Nanobody substitutions against ribosomal protein uL18

The target is large ribosomal subunit protein uL18 from Candidatus Gottesmanbacteria, possibly just one domain of it: MFGKLTKRQLQSKRKKRVRARISGTKDRPRLSISKTNYALYAQLIDDTKHAVFCGFTVKGKNITAAKKLGDVIIKETLKRKIKSVVFDRSANRYHGVVKQIADTIRAGGIKL

The starting binder is a nanobody (VHH) of 112 residues: EVQLVESGGGLVQAGGSLRLSCVASGIISSLEIMAWYRQPPGNERDWVATINIANTNPADSVKGRFTVSRDNAKNTLYLQMNSLEPEDTATYYCWDYLRSIWGQGTLVTVSS

Predicted starting complex, target first:
């Protein structure tokens, strides 16, 4: 007997919550931001193909690290001729570091 | 070494227009990411607009009123400011993102 909800059912419930707001494509990928205990991490994702174009990590979780992460994202998006991304703030909005990442990316000319 | 020089600032009445110029000197094959920032009296420097090879991106506070452009043959960045408001009063700075170089600034004063 499996549990109350299958993995597919749990994923469907989560997609119902976010489906209207966050989805990435090849030309406008989803930029997903994560924090670990010691680092900031980001991914550029094409949700139509369930594909991660690239991942980024920088050591530290302060404003300086946020600016560094923004810089590498800008370089990679310009290399790929990407003009805009879908910014996925997830559960990290409590900390100003996520805002700094977004601000840095905007200042590099990438639309969010 | 690259130097940035802003010009075109001055006194203008509310509702008026100004065009700022930023001339880059030195050996630059291209200006990849260039931005305008402004520093209102007694306040921190705020991002205004960015241009890169793919896109332009204005801050929400100036969207629809300010347009950034450039002339690569002249190594010149422009900021066309329309429908100016007293809160646009600031020293305007040109910024080369990749080289982290600021210009000296040009003062814009908007009177009521």
């Amino acid at each position: 007997m499996f549990g109350k909800l299958t993995k597919r059912q749990l994923q469907s419930k989560r997609k119902k919550r976010v489906r209207a707001r966050i989805s990435g494509t090849k030309d406008r990928p989803r930029l997903s931001i994560s924090k670990t205990n010691y680092a900031l991490y980001a991914q550029l994702i094409d949700d139509t193909k369930h594909a991660v174009f690239c991942g980024f990590t920088v050591k530290g979780k302060n404003i300086t690290a946020a600016k560094k992460l923004g810089d590498v994202i800008i370089k990679e998006t310009l290399k790929r001729k990407i003009k805009s991304v879908v910014f996925d703030r997830s559960a990290n909005r409590y900390h100003g570091v996520v805002k700094q990442i977004a601000d840095t990316i905007r200042a590099g000319g990438i639309k969010l | 070494e690259v130097q940035l020089v802003e010009s075109g600032g001055g006194l203008v009445q509310a509702g008026g227009s100004l065009r700022l110029s930023c001339v880059a000197s030195g050996i630059i094959s291209s200006l990849e990411i260039m931005a305008w920032y402004r520093q209102p009296p007694g306040n921190e420097r705020d991002w205004v607009a960015t241009i890169n090879i793919a896109n332009t991106n204005p801050a929400d506070s100036v969207k629809g009123r300010f347009t950034v452009s450039r002339d690569n043959a002249k190594n010149t960045l422009y900021l066309q400011m329309n429908s100016l408001e007293p809160e646009d009063t600031a020293t305007y700075y040109c910024w080369d993102y990749l080289r982290s170089i600021w210009g000296q600034g040009t003062l814009v004063t908007v009177s009521s």

The site on the target comprises D71, I74, L78, T104, R106, A107 and G108 in helices, and K81, I82, K83, G109, I110 and K111 in loops. Numbering runs sequentially along each chain, with no antibody scheme. All structures and outcomes here are computed predictions, not experimental measurements.

Substitutions are always in the nanobody. Each trial is built on and compared with the working design, the best so far. At first this is the starting sequence, which cannot be placed reliably on the target.

1. Q: What does I28D/I53T, in CDR1 and CDR2, do to the starting design? A: Predicted binding is improved, and this becomes the working design. The nanobody now has a credible pose, in which T53 grazes the target's L78 and D28 makes no lasting contact. Both substitutions replace a hydrophobic side chain with a polar one, but the contacts do not explain the gain, and neither can be credited alone.

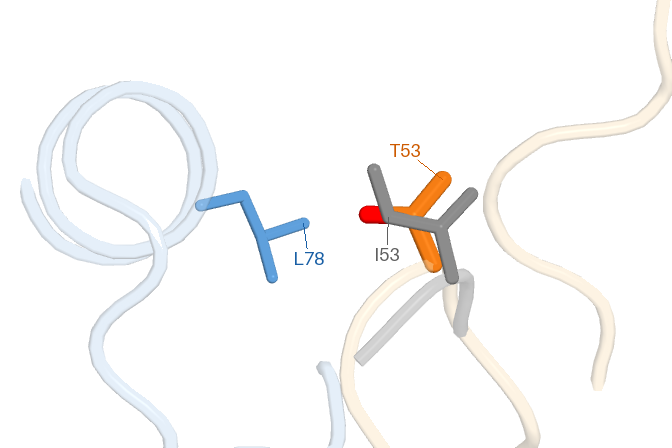
I53T is shown near L78, with the old side chain in gray, the new one in orange and target residues in blue. Each close-up shows one of several predicted models, with close polar atoms joined by dashes; the description keeps to bonds found in a majority of the models.

2. Q: How does N55S in CDR2 fare? A: Predicted binding is greatly reduced, and N55 stays. The asparagine lies against the target's K83 and hydrogen-bonds to the backbone of G109, whereas the serine variant has no reliable pose. Serine may be too short to keep these contacts, or it may favor a different loop shape.

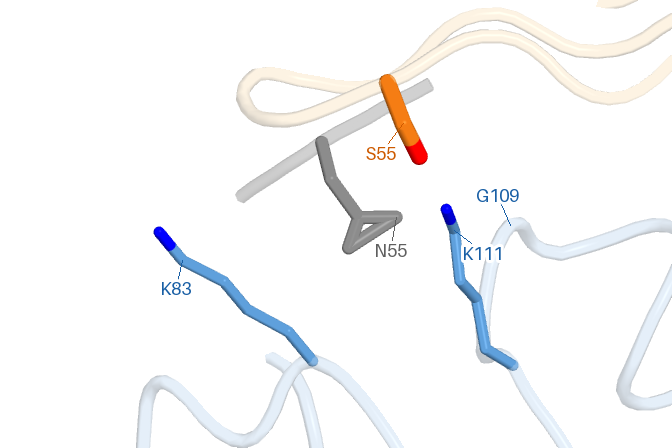
N55S is shown with target residues K83, G109 and K111.

3. Q: What follows from Y97R in CDR3? A: Predicted binding is essentially unchanged, so the working design keeps Y97. Tyrosine rests against the target's D71 and hydrogen-bonds to it, while arginine forms a salt bridge with the same carboxylate. In this setting the interactions appear to be worth about the same.

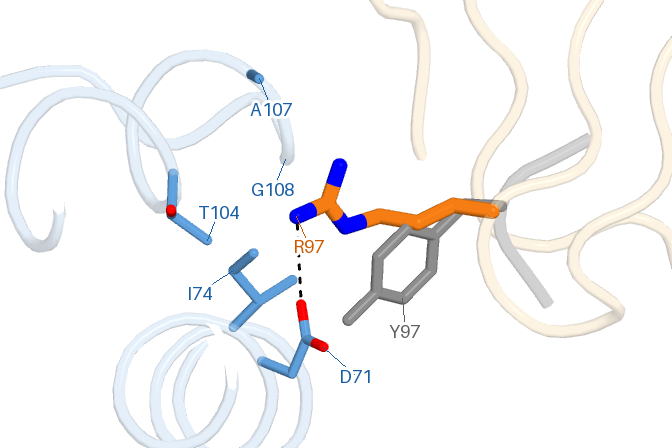
Y97R is shown with target residues D71, I74, T104, A107 and G108.

4. Q: What happens with A54E/A59E/Y97H, spanning CDR2 and CDR3? A: Predicted binding is sharply reduced, and all three are discarded. Beforehand, A54 brushes the target's L78 and K83, A59 has no regular partner, and Y97 bonds to D71. Afterwards no dependable pose emerges. A charge beside the leucine could be costly, or histidine could fall short of D71, but the causes cannot be separated.

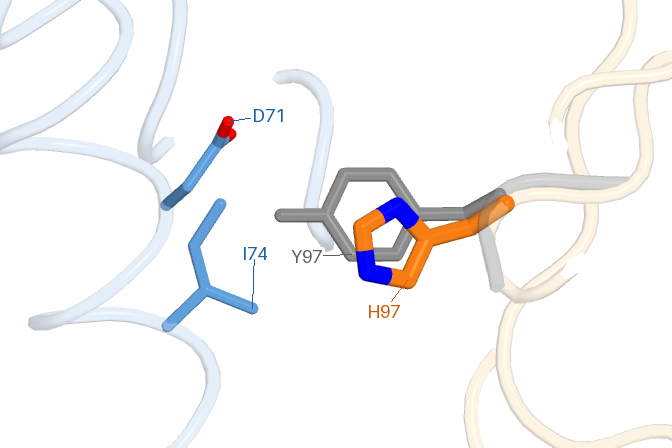
Y97H is laid onto the earlier design's pose, beside target residues D71 and I74.

5. Q: What is the effect of A54V in CDR2? A: It gives improved predicted binding and is carried forward. Alanine only skims the target's L78 and K83, while valine settles against K81. Lysine has a long hydrocarbon stem, which plausibly suits a compact hydrophobic neighbor. Nearby, the binder's N55 gains a hydrogen bond to the target backbone at K83, and N52 loses its bond at G109.

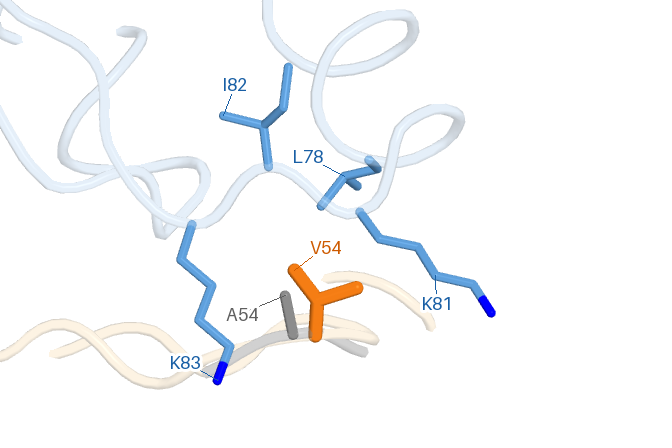
A54V is shown with target residues L78, K81, I82 and K83.

6. Q: How does V54I/N55R/Y97K compare? A: Predicted binding is reduced, and the working design stands. I54 extends valine's contact with the target's K81 to L78 and K83, and K97 replaces tyrosine's hydrogen bond to D71 with a salt bridge. However, R55 lacks asparagine's bond to the K83 backbone, the binder's N57 loses its bond to the I110 backbone, and the binder's K63 comes near the target's similarly charged K111. These costs may outweigh the added packing, though no substitution is tested alone.

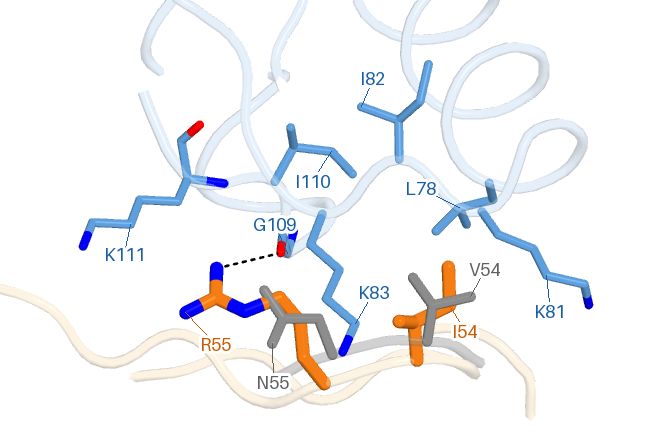
V54I and N55R are shown with target residues including L78, K81, K83, G109 and K111.

7. Q: What comes of N52D in CDR2? A: Predicted binding is heavily reduced, so N52 remains. Asparagine sits against the target's L78 and hydrogen-bonds to the backbone of G108. With aspartate, the complex cannot be placed with confidence. The side chains are similar in shape, so the likely problem is exchanging an amide that can donate hydrogen bonds for a charged group that cannot.

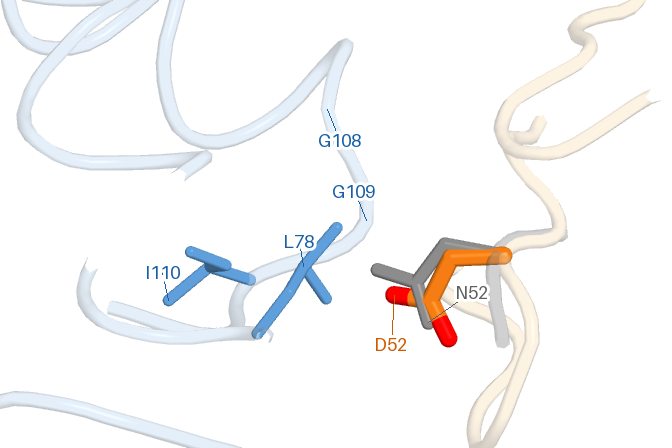
N52D is laid onto the earlier design's pose, beside target residues L78, G108, G109 and I110.

8. Q: What does N55G/T56W/Y97R produce? A: Predicted binding is improved, and the working design takes all three. G55 gives up asparagine's hydrogen bonds and only brushes the target's G109. W56 makes a backbone hydrogen bond to the target's K111, which threonine merely grazed, and R97 forms a salt bridge with D71. The binder's N52 also regains its bond to the G109 backbone. Glycine may allow a loop shape that serine does not, but this trial cannot divide the credit.

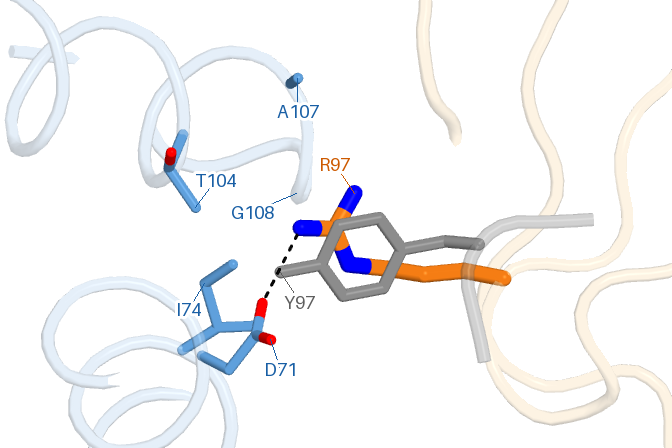
Y97R is shown with target residues D71, I74, T104, A107 and G108.

9. Q: And G55R/R97L? A: Predicted binding is reduced by a wide margin, and neither is kept. G55 lightly touches the target's G109 and R97 pairs with D71, but the variant has no trustworthy pose. Leucine cannot complement a carboxylate, and arginine at 55 may crowd or constrain the loop. Either could contribute.

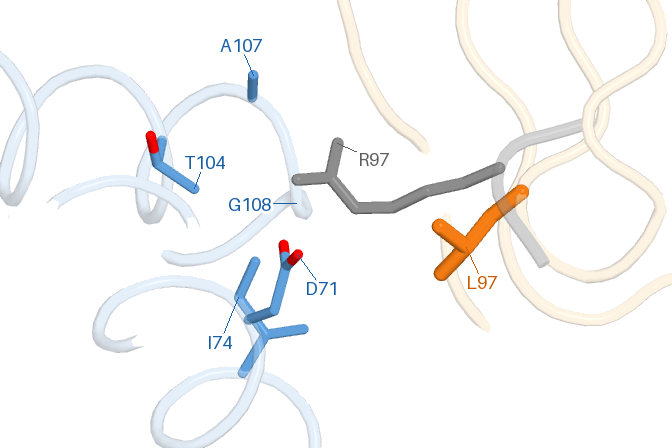
R97L is laid onto the earlier design's pose, beside target residues including D71 and I74.

10. Q: What does R97Y do by itself? A: The result is reduced predicted binding, so R97 stays. The salt bridge to the target's D71 gives way to a hydrogen bond and contact with I74, while the binder's N57 moves its backbone partner from the target's R106 to G109. Arginine is favored here although it tied with tyrosine in trial 3, suggesting that its value depends on how CDR2 is seated.

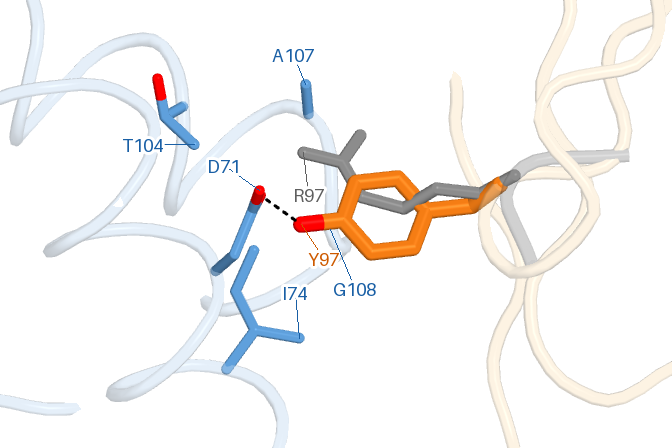
R97Y is shown with target residues D71, I74, T104, A107 and G108.

11. Q: How does T53I/N57E/R97Y turn out? A: Predicted binding is reduced, and the set is dropped. I53 adds a faint contact with the target's K81 to threonine's with L78. E57 lies against G109 and K111 but lacks asparagine's hydrogen bond to the R106 backbone, and Y97 again trades the D71 salt bridge for a hydrogen bond. R97Y alone already carries a penalty, so the effects of the other two are unclear.

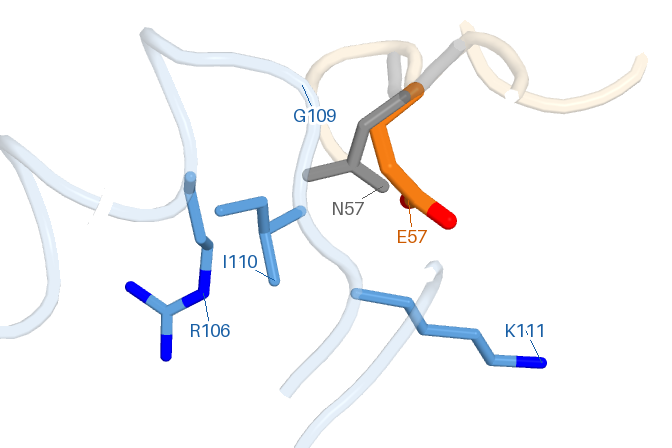
N57E is shown with target residues R106, G109, I110 and K111.

12. Q: What is the result of T50V in CDR2? A: Predicted binding is drastically reduced, and T50 is retained. Threonine nestles against the target's A107, G108 and G109 and hydrogen-bonds to the A107 backbone. The valine variant has no convincing pose. Valine has almost the same shape, with a methyl in place of the hydroxyl, which points to the hydrogen bond as the important feature.

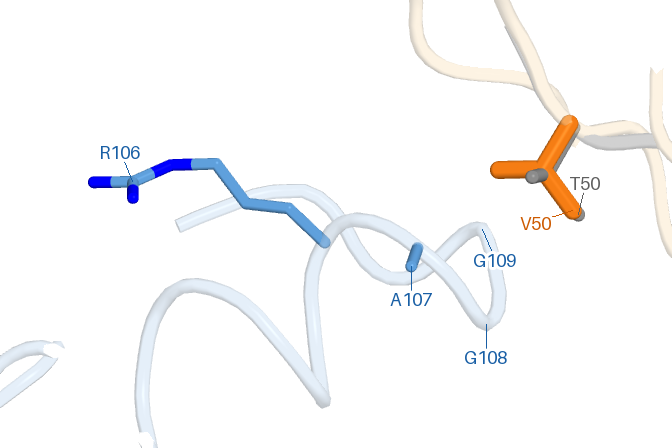
T50V is shown with target residues R106, A107, G108 and G109.

13. Q: What does P58Y in CDR2 bring? A: Predicted binding is improved, and Y58 joins the working design. Neither proline nor tyrosine touches the target consistently, and the binder's N57 loses its hydrogen bond to the target's R106 backbone. The contacts therefore do not explain the gain. Removing proline's backbone constraint is one possible reason.

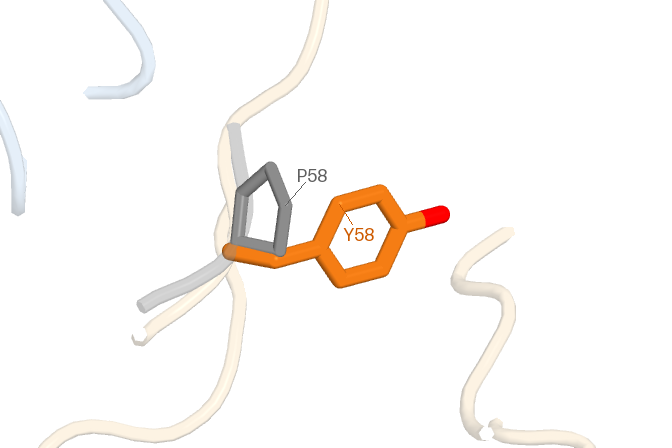
P58Y is shown with no target residue close enough to draw.

14. Q: What happens with V54A/R97Y? A: Predicted binding is strongly reduced, so V54 and R97 remain. Valine contacts the target's K81 and K83, but alanine reaches only K83. Tyrosine hydrogen-bonds to D71 and leans on I74 in place of the salt bridge. Trials 5 and 10 favor valine and arginine individually, so both reversals probably contribute.

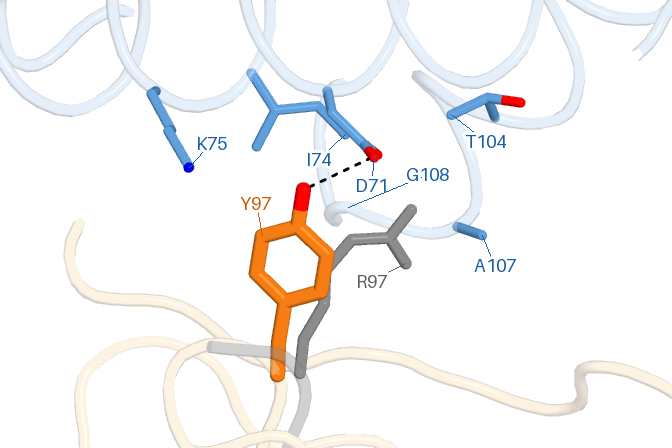
R97Y is shown with target residues including D71, I74 and K75.

15. Q: How does N52S/R97E perform? A: Predicted binding is severely reduced, and both are rejected. S52 lacks asparagine's hydrogen bonds to the target backbone at G108 and G109 and only skims L78. E97 puts a negative charge beside the target's D71, replacing attraction with likely repulsion. The pose shifts: the binder's I33 leaves the target's L78 and G108 for I74 and K75, and the binder's W47 leaves R106. A new salt bridge from the binder's E32 to K75 apparently does not compensate.

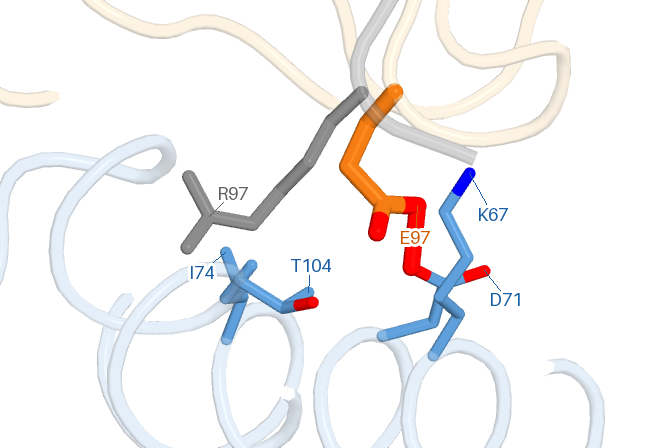
R97E is shown with the old binder laid onto the new pose, beside target residues K67, D71, I74 and T104.

16. Q: What about I33L/V54Y, in CDR1 and CDR2? A: This pair leaves predicted binding reduced and is not adopted. L33 keeps isoleucine's contact with the target's G108 but loses L78. Y54 keeps K81 and exchanges K83 for L78. The binder's N52 loses its hydrogen bond to the target backbone at G109, while N57 regains one at R106. Altered branching at 33 or extra bulk at 54 may disturb the fit.

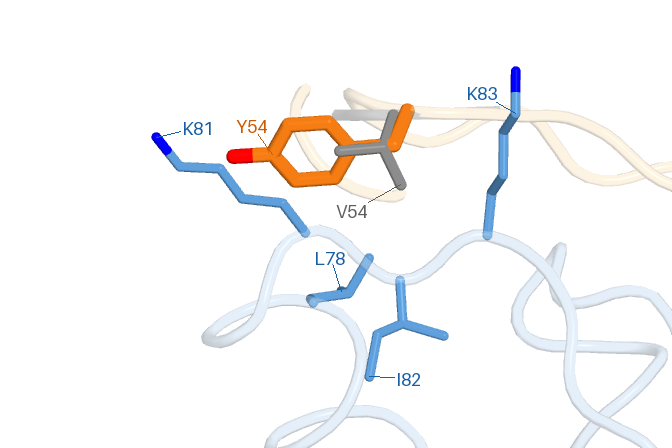
V54Y is shown with target residues L78, K81, I82 and K83.

17. Q: What is the effect of T53D/N57Y in CDR2? A: Predicted binding is greatly reduced, and the working design is kept. T53 grazes the target's L78, while N57 rests on G109 and hydrogen-bonds to the I110 backbone. The variant cannot be positioned reliably. A charge near the leucine or a bulky ring against the target's loop could be responsible.

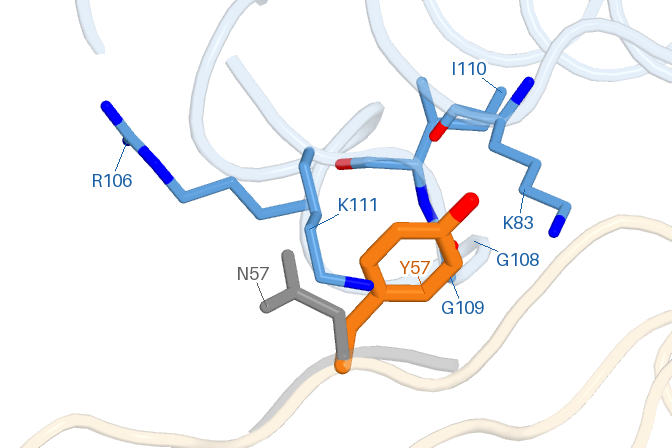
N57Y is laid onto the earlier design's pose, beside target residues including G109, I110 and K111.

The best design overall comes from trial 13 and carries I28D/I53T/A54V/N55G/T56W/P58Y/Y97R. Its predicted binding is greatly improved over the start, and its interface is modelled with confidence.

Its sequence is: EVQLVESGGGLVQAGGSLRLSCVASGIDSSLEIMAWYRQPPGNERDWVATINTVGWNYADSVKGRFTVSRDNAKNTLYLQMNSLEPEDTATYYCWDRLRSIWGQGTLVTVSS

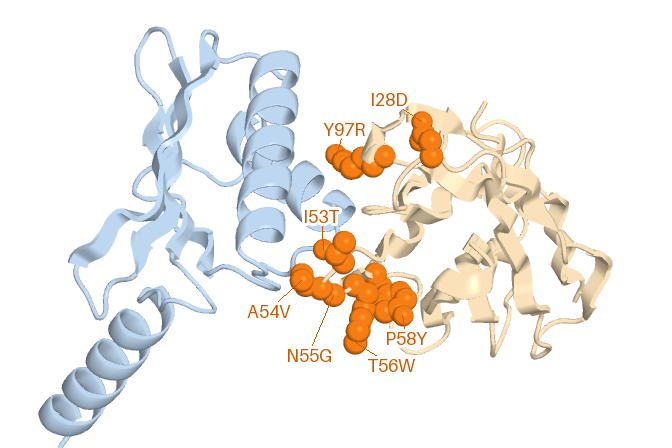
The final complex is shown with the target in pale blue, the binder in pale orange and the side chains that differ from the start as orange spheres.

The predictions favor a binder whose CDR2 hydrogen-bonds to the target's backbone from A107 to K111. The clearest preferences are a small hydroxyl side chain at binder position 50, for A107, and a neutral amide at 52, for G108 and G109. N57 bonds to the target at I110 and W56 makes a backbone bond to K111, though neither is tested alone. Glycine at 55 works in combination with W56 and R97, and tyrosine is preferred to proline at 58 without a steady contact.

Around this core, the predictions favor hydrophobic packing and a matched charge. The binder's V54 fits against the target's K81 and K83, I33 against L78 and G108, and framework residue W47, never varied, against R106 and A107. Arginine at 97 supplies the positive partner for the target's D71.

The substitutions most clearly to avoid are T50V, N52D and N55S, each highly unfavorable alone in the predictions. Larger side chains at 54, arginine at 55, replacements for N57, and leucine, histidine or glutamate at 97 appear only in unfavorable combinations, so the case against each is less certain. Although the site is rich in lysine, no design that adds an acidic residue to CDR2 improves predicted binding.